# Side-chain preferences of a minibinder against DELTA-miturgitoxin-Cp1a

A tryptophan ends the target chain, offering a large aromatic surface beside a helix rich in alanine, leucine and isoleucine. The target is DELTA-miturgitoxin-Cp1a from the spider Cheiracanthium punctorium, and the binder is an 87-residue helical minibinder. All structures and binding outcomes here come from computational prediction, not from measurement.

Target sequence: GKTCIERNKECTNDRHGCCRGKIFKDKCTCVKNGKTEKCVCTQKKWAKIIESYIGDIPALPKPVDDKCVPKHADCSKRKDDCCKGGIFKYQCKCYDMYDDDGEKTDLCGCVSPVEHQAIEGALRIAKKLIGDRW

Starting design: NEVEERLEKLEKVIKAEFEHAKKIVKENGPETYDDVLYGTFRGLALVFDEMFDDVDDDDEEEAFEVFMEMFNKEAKKFKEFVKKLKQ

Predicted starting complex, target first:
Amino acid sequence: GKTCIERNKECTNDRHGCCRGKIFKDKCTCVKNGKTEKCVCTQKKWAKIIESYIGDIPALPKPVDDKCVPKHADCSKRKDDCCKGGIFKYQCKCYDMYDDDGEKTDLCGCVSPVEHQAIEGALRIAKKLIGDRW
Amino acid sequence: NEVEERLEKLEKVIKAEFEHAKKIVKENGPETYDDVLYGTFRGLALVFDEMFDDVDDDDEEEAFEVFMEMFNKEAKKFKEFVKKLKQ
């Protein structure tokens, strides 16, 4: 997995490469300007509303260099550096996701063990009941 | 239509994941309810987002409303299950 395209950046030549917000992937939205089509990654209108109410799902929080990675923050580059949550240390867990070309993209976040089990369960159950491409 | 077929498949996933959520809480204690519910929603929302990535915004919005109805129905049952585990 490589760097996703940030919000408001051009995605014309990579229509499915937009980064994820708190939960939902940004959509590559296109506008014609006479002779050419320009597309940029934008937050889905309904997703903006929902993500404002649901709270902390790490879309793109970046850890500061001199602190541990907080719960739900992106730990892809600091997999051993999740903060402690009271008596236990959060664990960096990665979840396999697939783009429209079938290429895997990893989503790694610091999670509690039971939260991880529930997330992985949903992904595994979906793969089992629906298959790899939906 | 295809959106309706995807929602039918998604409903099966939602129900199965909540059975898994009940197992997690039963094995780890009712105090894990909030984390398990949060993870259940996060995982199912990721599934929804991938399942409907190629659908236009208006149809996806309608599908999301149905997803939330299905999720909340099962979440209510899950809450009652966990309530019975507590004192």

Binder helix 1 lies along the target helix spanning Val114 to Ile130. Helix 2 reaches target Ile23, Phe24 and the terminal Trp134, while the following loop and helix 3 meet target Lys27, Lys44 and Trp46. Each mutant is made from the best design so far and compared with it, and substitutions carry forward only where stated.

## The loop and the central helices

Asp53Ser+Asp57Leu scores above the starting design and becomes the best design so far. The binder gives up salt bridges to target Lys25 and Lys27. Its Ser53 makes little contact, but Leu57 rests against target Lys27 and Lys44, whose long hydrocarbon stems can suit a nonpolar partner. Either substitution could account for the gain.

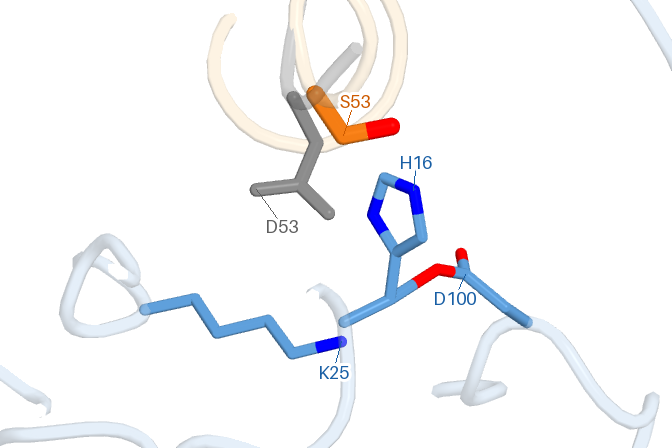
Asp53Ser near target His16, Lys25 and Asp100, with the old side chain gray, the new one orange and target residues blue. Throughout, dashed lines are the polar contacts of just the one model drawn; a bond that most other predictions lack is treated as absent in the text.

With Glu17Gln+Arg42Leu+Glu50Lys, predicted affinity increases, and all three carry forward. Gln17 keeps a hydrogen bond to the target backbone at Ala122 and adds one at Ala118, as an amide donor can. Leu42 stays against target Ile23 and Ile119 without arginine's salt bridge to Glu115. Lys50 trades a salt bridge with target Arg20 for contacts with Trp134 and the Tyr98 backbone.

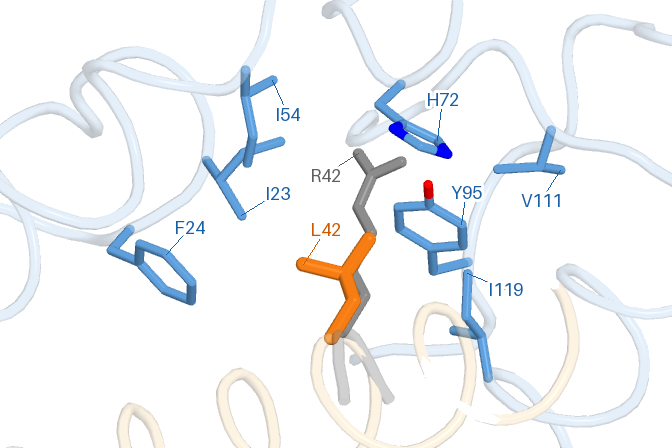
Arg42Leu among target Ile23, Phe24, Ile54 and Ile119.

Gln17Trp+Tyr38Arg scores far below the best design so far. Trp17 spreads over the target helix from Gln117 to Ile125 but loses glutamine's hydrogen bonds, and binder Ala16, His20 and Ile24 also lose contacts. The indole may be too bulky for closely paired helices. Arg38 gains a salt bridge to target Glu115, which does not rescue the mutant.

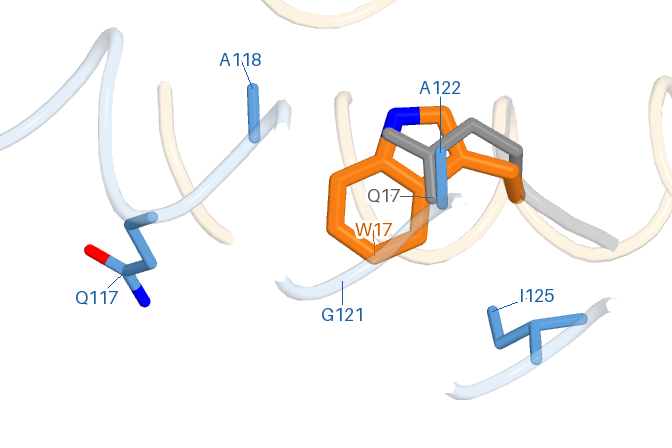
Gln17Trp beside target Ala118, Gly121, Ala122 and Ile125.

Phe41Leu+Ser53Asp leaves predicted affinity about the same. Leu41 retains contact with target Ile50 and adds Tyr53, so an aromatic ring seems unnecessary here. Asp53 preserves the backbone hydrogen bond to target Lys27 but brings its negative charge near Asp100.

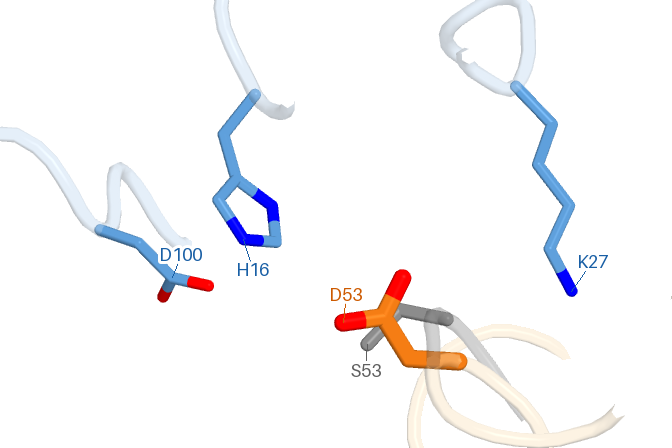
Ser53Asp with target His16, Lys27 and Asp100.

For His20Phe+Phe41Leu+Lys50Met, predicted affinity is far lower. The substitutions remove side chains that hydrogen-bond to the target backbone at Gln117 and Tyr98. The mutant cannot be placed reliably on the target, however, so its new contacts and the cause of the drop are unknown.

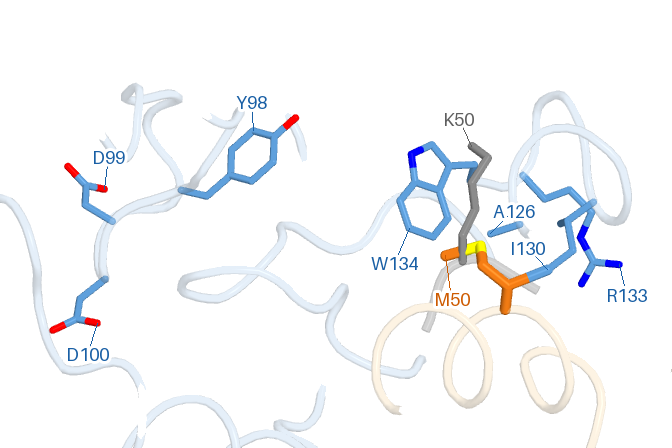
Lys50Met with target Tyr98, Asp100, Ile130 and Trp134.

Asp35Leu+Lys50Phe+Val55Tyr is predicted to bind more weakly. Leu35 exchanges a salt bridge to target Lys71 and a hydrogen bond to Ser112 for packing against Phe88, Val114 and Glu115. Phe50 touches target Met97, Tyr98 and Trp134 but cannot donate lysine's hydrogen bond, while Tyr55 keeps the backbone link to target Lys27. The lost polar contacts may outweigh the added packing.

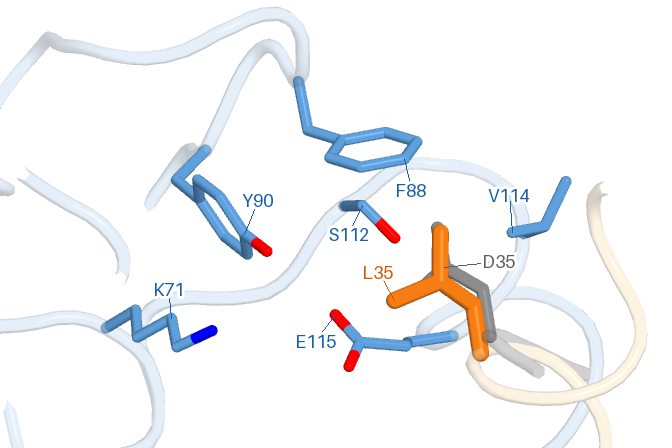
Asp35Leu among target Lys71, Phe88, Ser112 and Glu115.

## Helix 3 and the surface around target Trp46

Val47Ile+Val55Asp+Glu60Trp lowers predicted affinity sharply. Ile47 keeps valine's partners and adds target Ala122. Asp55 loses the backbone bond to target Lys27 and sits near the like-charged Asp100. Trp60 lies against target Lys44, Lys45 and Trp46, forfeiting salt bridges to Lys27 and Lys44 and a hydrogen bond to Trp46. Disruption of this polar network is a plausible cause.

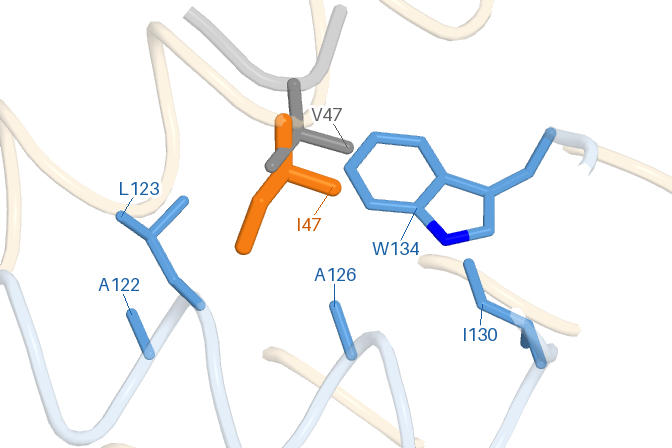
Val47Ile facing target Ala122, Leu123, Ala126 and Trp134.

Asn28Leu+Leu57Glu+Phe64Val scores about level with the best design so far. Glu57 forms a salt bridge with target Lys45, and Val64 still reaches target Trp46 and Ile50 while adding Ile49. Leu28 only grazes target Val114, and binder His20 loses its hydrogen bond. Gains and losses may offset each other.

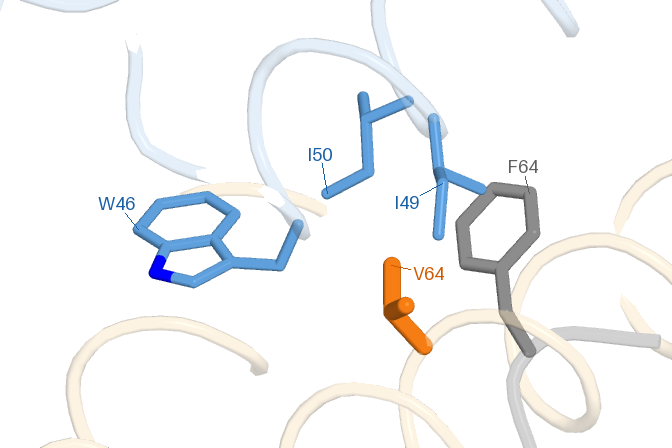
Phe64Val against target Trp46, Ile49 and Ile50.

## Helix 2 and its flanking contacts

Predicted affinity decreases with Glu19Asp+Tyr38Arg. Binder position 19 has no stable target contact with either side chain, which points toward position 38 without isolating it. Arginine loses tyrosine's hydrogen bond to target His72 and places a positive charge near target Lys71.

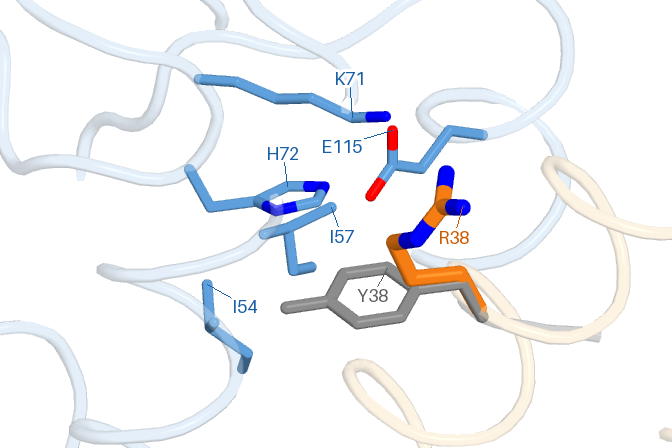
Tyr38Arg near target Lys71, His72 and Glu115.

Arg6Lys+Phe41Met+Lys50Met is predicted to bind more tightly and becomes the best design so far. Binder Arg6 lies near the like-charged target Arg133, whereas Lys6 hydrogen-bonds to the backbone of target Trp134. Met41 contacts target Ile50 and Tyr53, and Met50 contacts target Met97 and Trp134, suggesting that flexible nonpolar chains fit both patches. Binder Tyr38 also shifts from target His72 to Tyr53 and Ile57. Lys50Met appears in a much poorer mutant above, a reminder that a combined result does not describe each substitution.

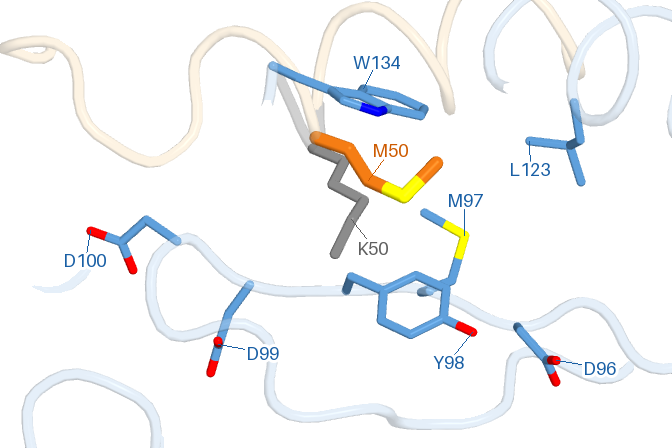
Lys50Met among target Met97, Tyr98, Leu123 and Trp134.

Tyr38Lys+Ser53Lys+Phe64Trp scores slightly below the best design so far. Lys38 loses the ring's packing against target Tyr53 and Ile57. Lys53 gains a salt bridge to target Asp100, which may partly compensate, and Trp64 meets the same target residues as phenylalanine.

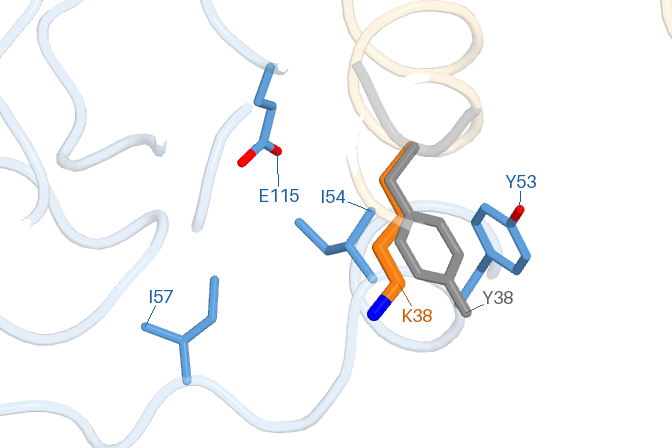
Tyr38Lys beside target Tyr53, Ile54, Ile57 and Glu115.

With Asp49Trp+Met51Val+Asp56Glu, predicted affinity is essentially unchanged. Trp49 replaces a salt bridge to target Lys44 with broader packing and a hydrogen bond to Asp100. The shorter Val51 keeps target Trp134 but loses Ile130, and Glu56 has no lasting contact. The extra surface at binder position 49 brings no net benefit in this combination.

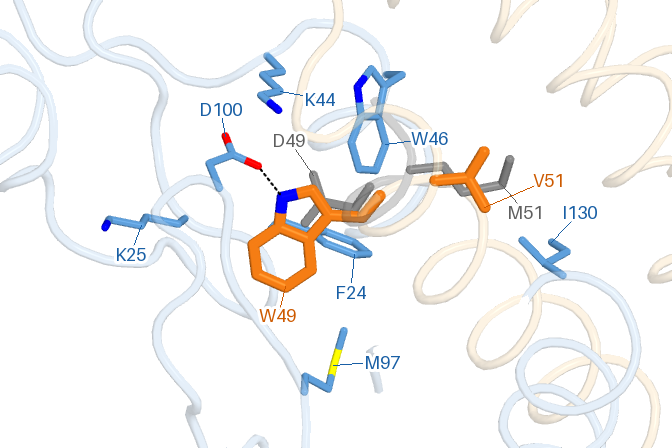
Asp49Trp+Met51Val with target Phe24, Lys44, Trp46, Met97, Asp100 and Ile130.

Asp35Ser+Tyr38Met+Asp49Met has lower predicted affinity. Ser35 and Met49 give up salt bridges to target Lys71 and Lys44, respectively. Met38 contacts target Ile54 and His72 instead of Tyr53 and Ile57, and binder Met41 loses its packing. Both polar and nonpolar losses could contribute.

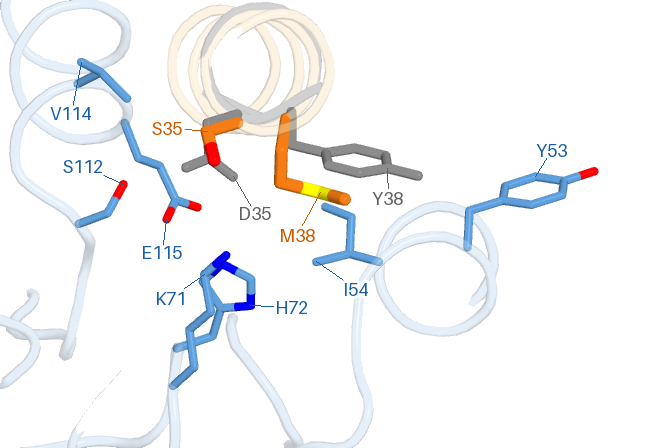
Asp35Ser+Tyr38Met near target Tyr53, Ile54, Lys71, His72 and Ser112.

Tyr38Arg+Ser53Tyr is predicted to bind more weakly. Binder Tyr53 gains a hydrogen bond to target His16, but Arg38 leaves target Tyr53 and Ile57 and again approaches Lys71. Arginine at position 38 accompanies a decline with different partner substitutions, which suggests that tyrosine suits the site better.

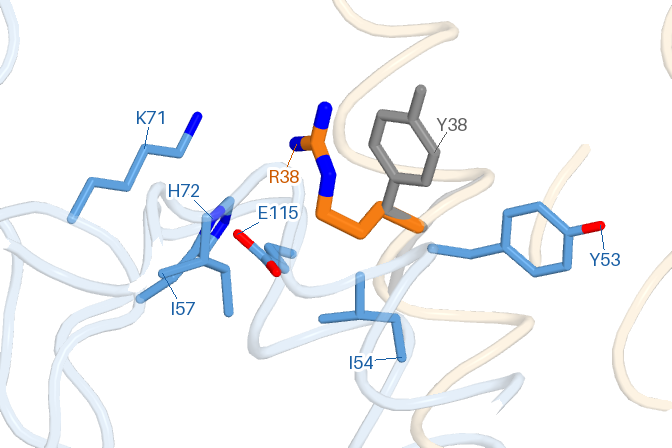
Tyr38Arg with target Tyr53, Ile57, Lys71 and His72.

## Helix 1 and the loop near target Asp100

Lys9Ile+Thr40Leu+Asp54Asn scores below the best design so far. Ile9 still touches target Ile130, Leu40 remains marginal to the interface, and Asn54 adds a hydrogen bond to target Asp101. These local contacts do not explain the decline, although binder Val13, His20 and Tyr38 lose contacts elsewhere.

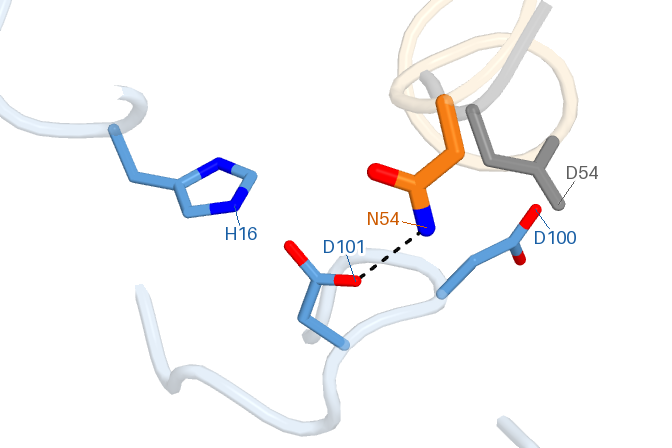
Asp54Asn near target His16, Asp100 and Asp101.

For Gln17Glu+His20Phe+Met50Glu, predicted affinity decreases. Glu17 and Phe20 lose hydrogen bonds to the target backbone at Ala118 and Gln117, consistent with a need for donors facing its carbonyls. Glu50 forms salt bridges with target Lys25 and Arg133 but abandons the nonpolar contact with Met97 and Trp134.

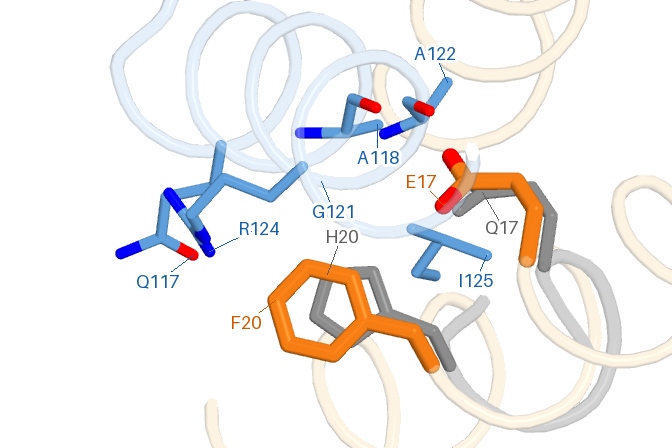
Gln17Glu+His20Phe along target Gln117, Ala118, Gly121 and Ala122.

Gln17Met+Ile24Asp+Ser53Asn is predicted to bind far more weakly. Met17 covers the target helix without hydrogen-bonding to it. Asp24 bonds to target Gln117 but loses isoleucine's packing against Val114 and Ala118, while Asn53 makes a backbone bond to target Lys27. Binder Ala16 and His20 also lose contacts, suggesting that helix 1 is less well seated.

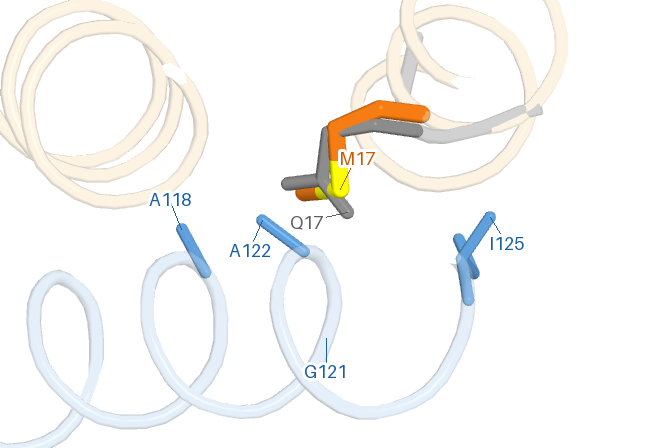
Gln17Met facing target Ala118, Gly121, Ala122 and Ile125.

Lys9Phe+His20Gln gives lower predicted affinity. Phe9 contacts target Arg133 and Trp134 in place of Ile130. Gln20 barely reaches the target helix and misses histidine's bond to the Gln117 backbone, so carrying a donor group seems insufficient without the matching geometry. Either substitution may be responsible.

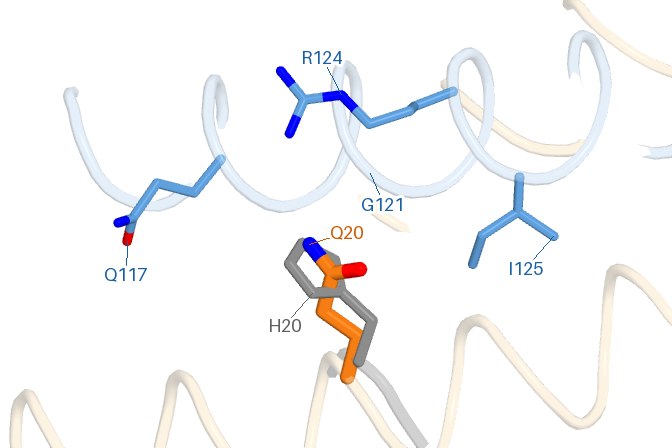
His20Gln beside target Gln117, Gly121, Arg124 and Ile125.

## The whole interface

The best design overall carries Arg6Lys+Glu17Gln+Phe41Met+Arg42Leu+Glu50Met+Asp53Ser+Asp57Leu. It scores far above the starting design, and its interface is predicted with confidence.

Final design: NEVEEKLEKLEKVIKAQFEHAKKIVKENGPETYDDVLYGTMLGLALVFDMMFSDVDLDDEEEAFEVFMEMFNKEAKKFKEFVKKLKQ

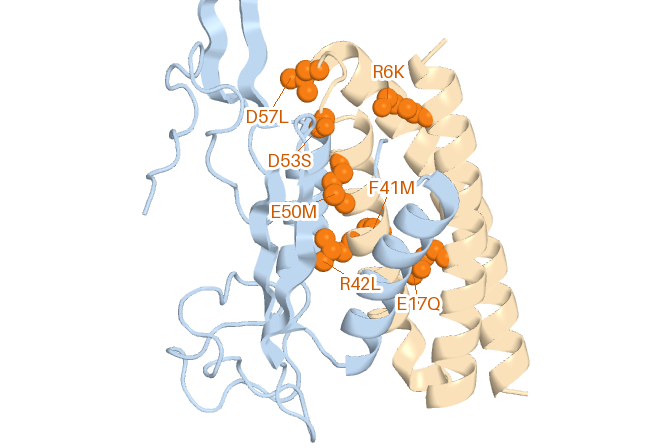
The final complex, with the target pale blue, the binder pale orange and side chains that differ from the start as orange spheres.

Along the target helix from Val114 to Ile130, the predictions favor aliphatic binder residues at positions 13, 16 and 24, with Gln17 and His20 hydrogen-bonding to the target backbone. Mutants with a large nonpolar residue at position 17 score far lower. Every mutant replacing His20 also declines, although its hydrogen bond can disappear without a net cost.

On binder helix 2, the predictions favor nonpolar packing: Met41 against target Ile50 and Tyr53, Leu42 against target Ile23 and Ile119, and Met50 against target Met97 and Trp134. They also favor keeping binder Tyr38, and Asp35 opposite target Lys71. In the loop and helix 3, the preferred pattern retains backbone bonds to target Lys27 and an acidic binder Glu60, while positions 57 and 64 appear more tolerant.

Because the substitutions come in groups, these preferences remain inferences. Taken together, the predictions argue against a positive charge at binder position 38, acidic residues at 24 or 55, and trading the polar contacts at 17, 35 or 60 for hydrophobic bulk.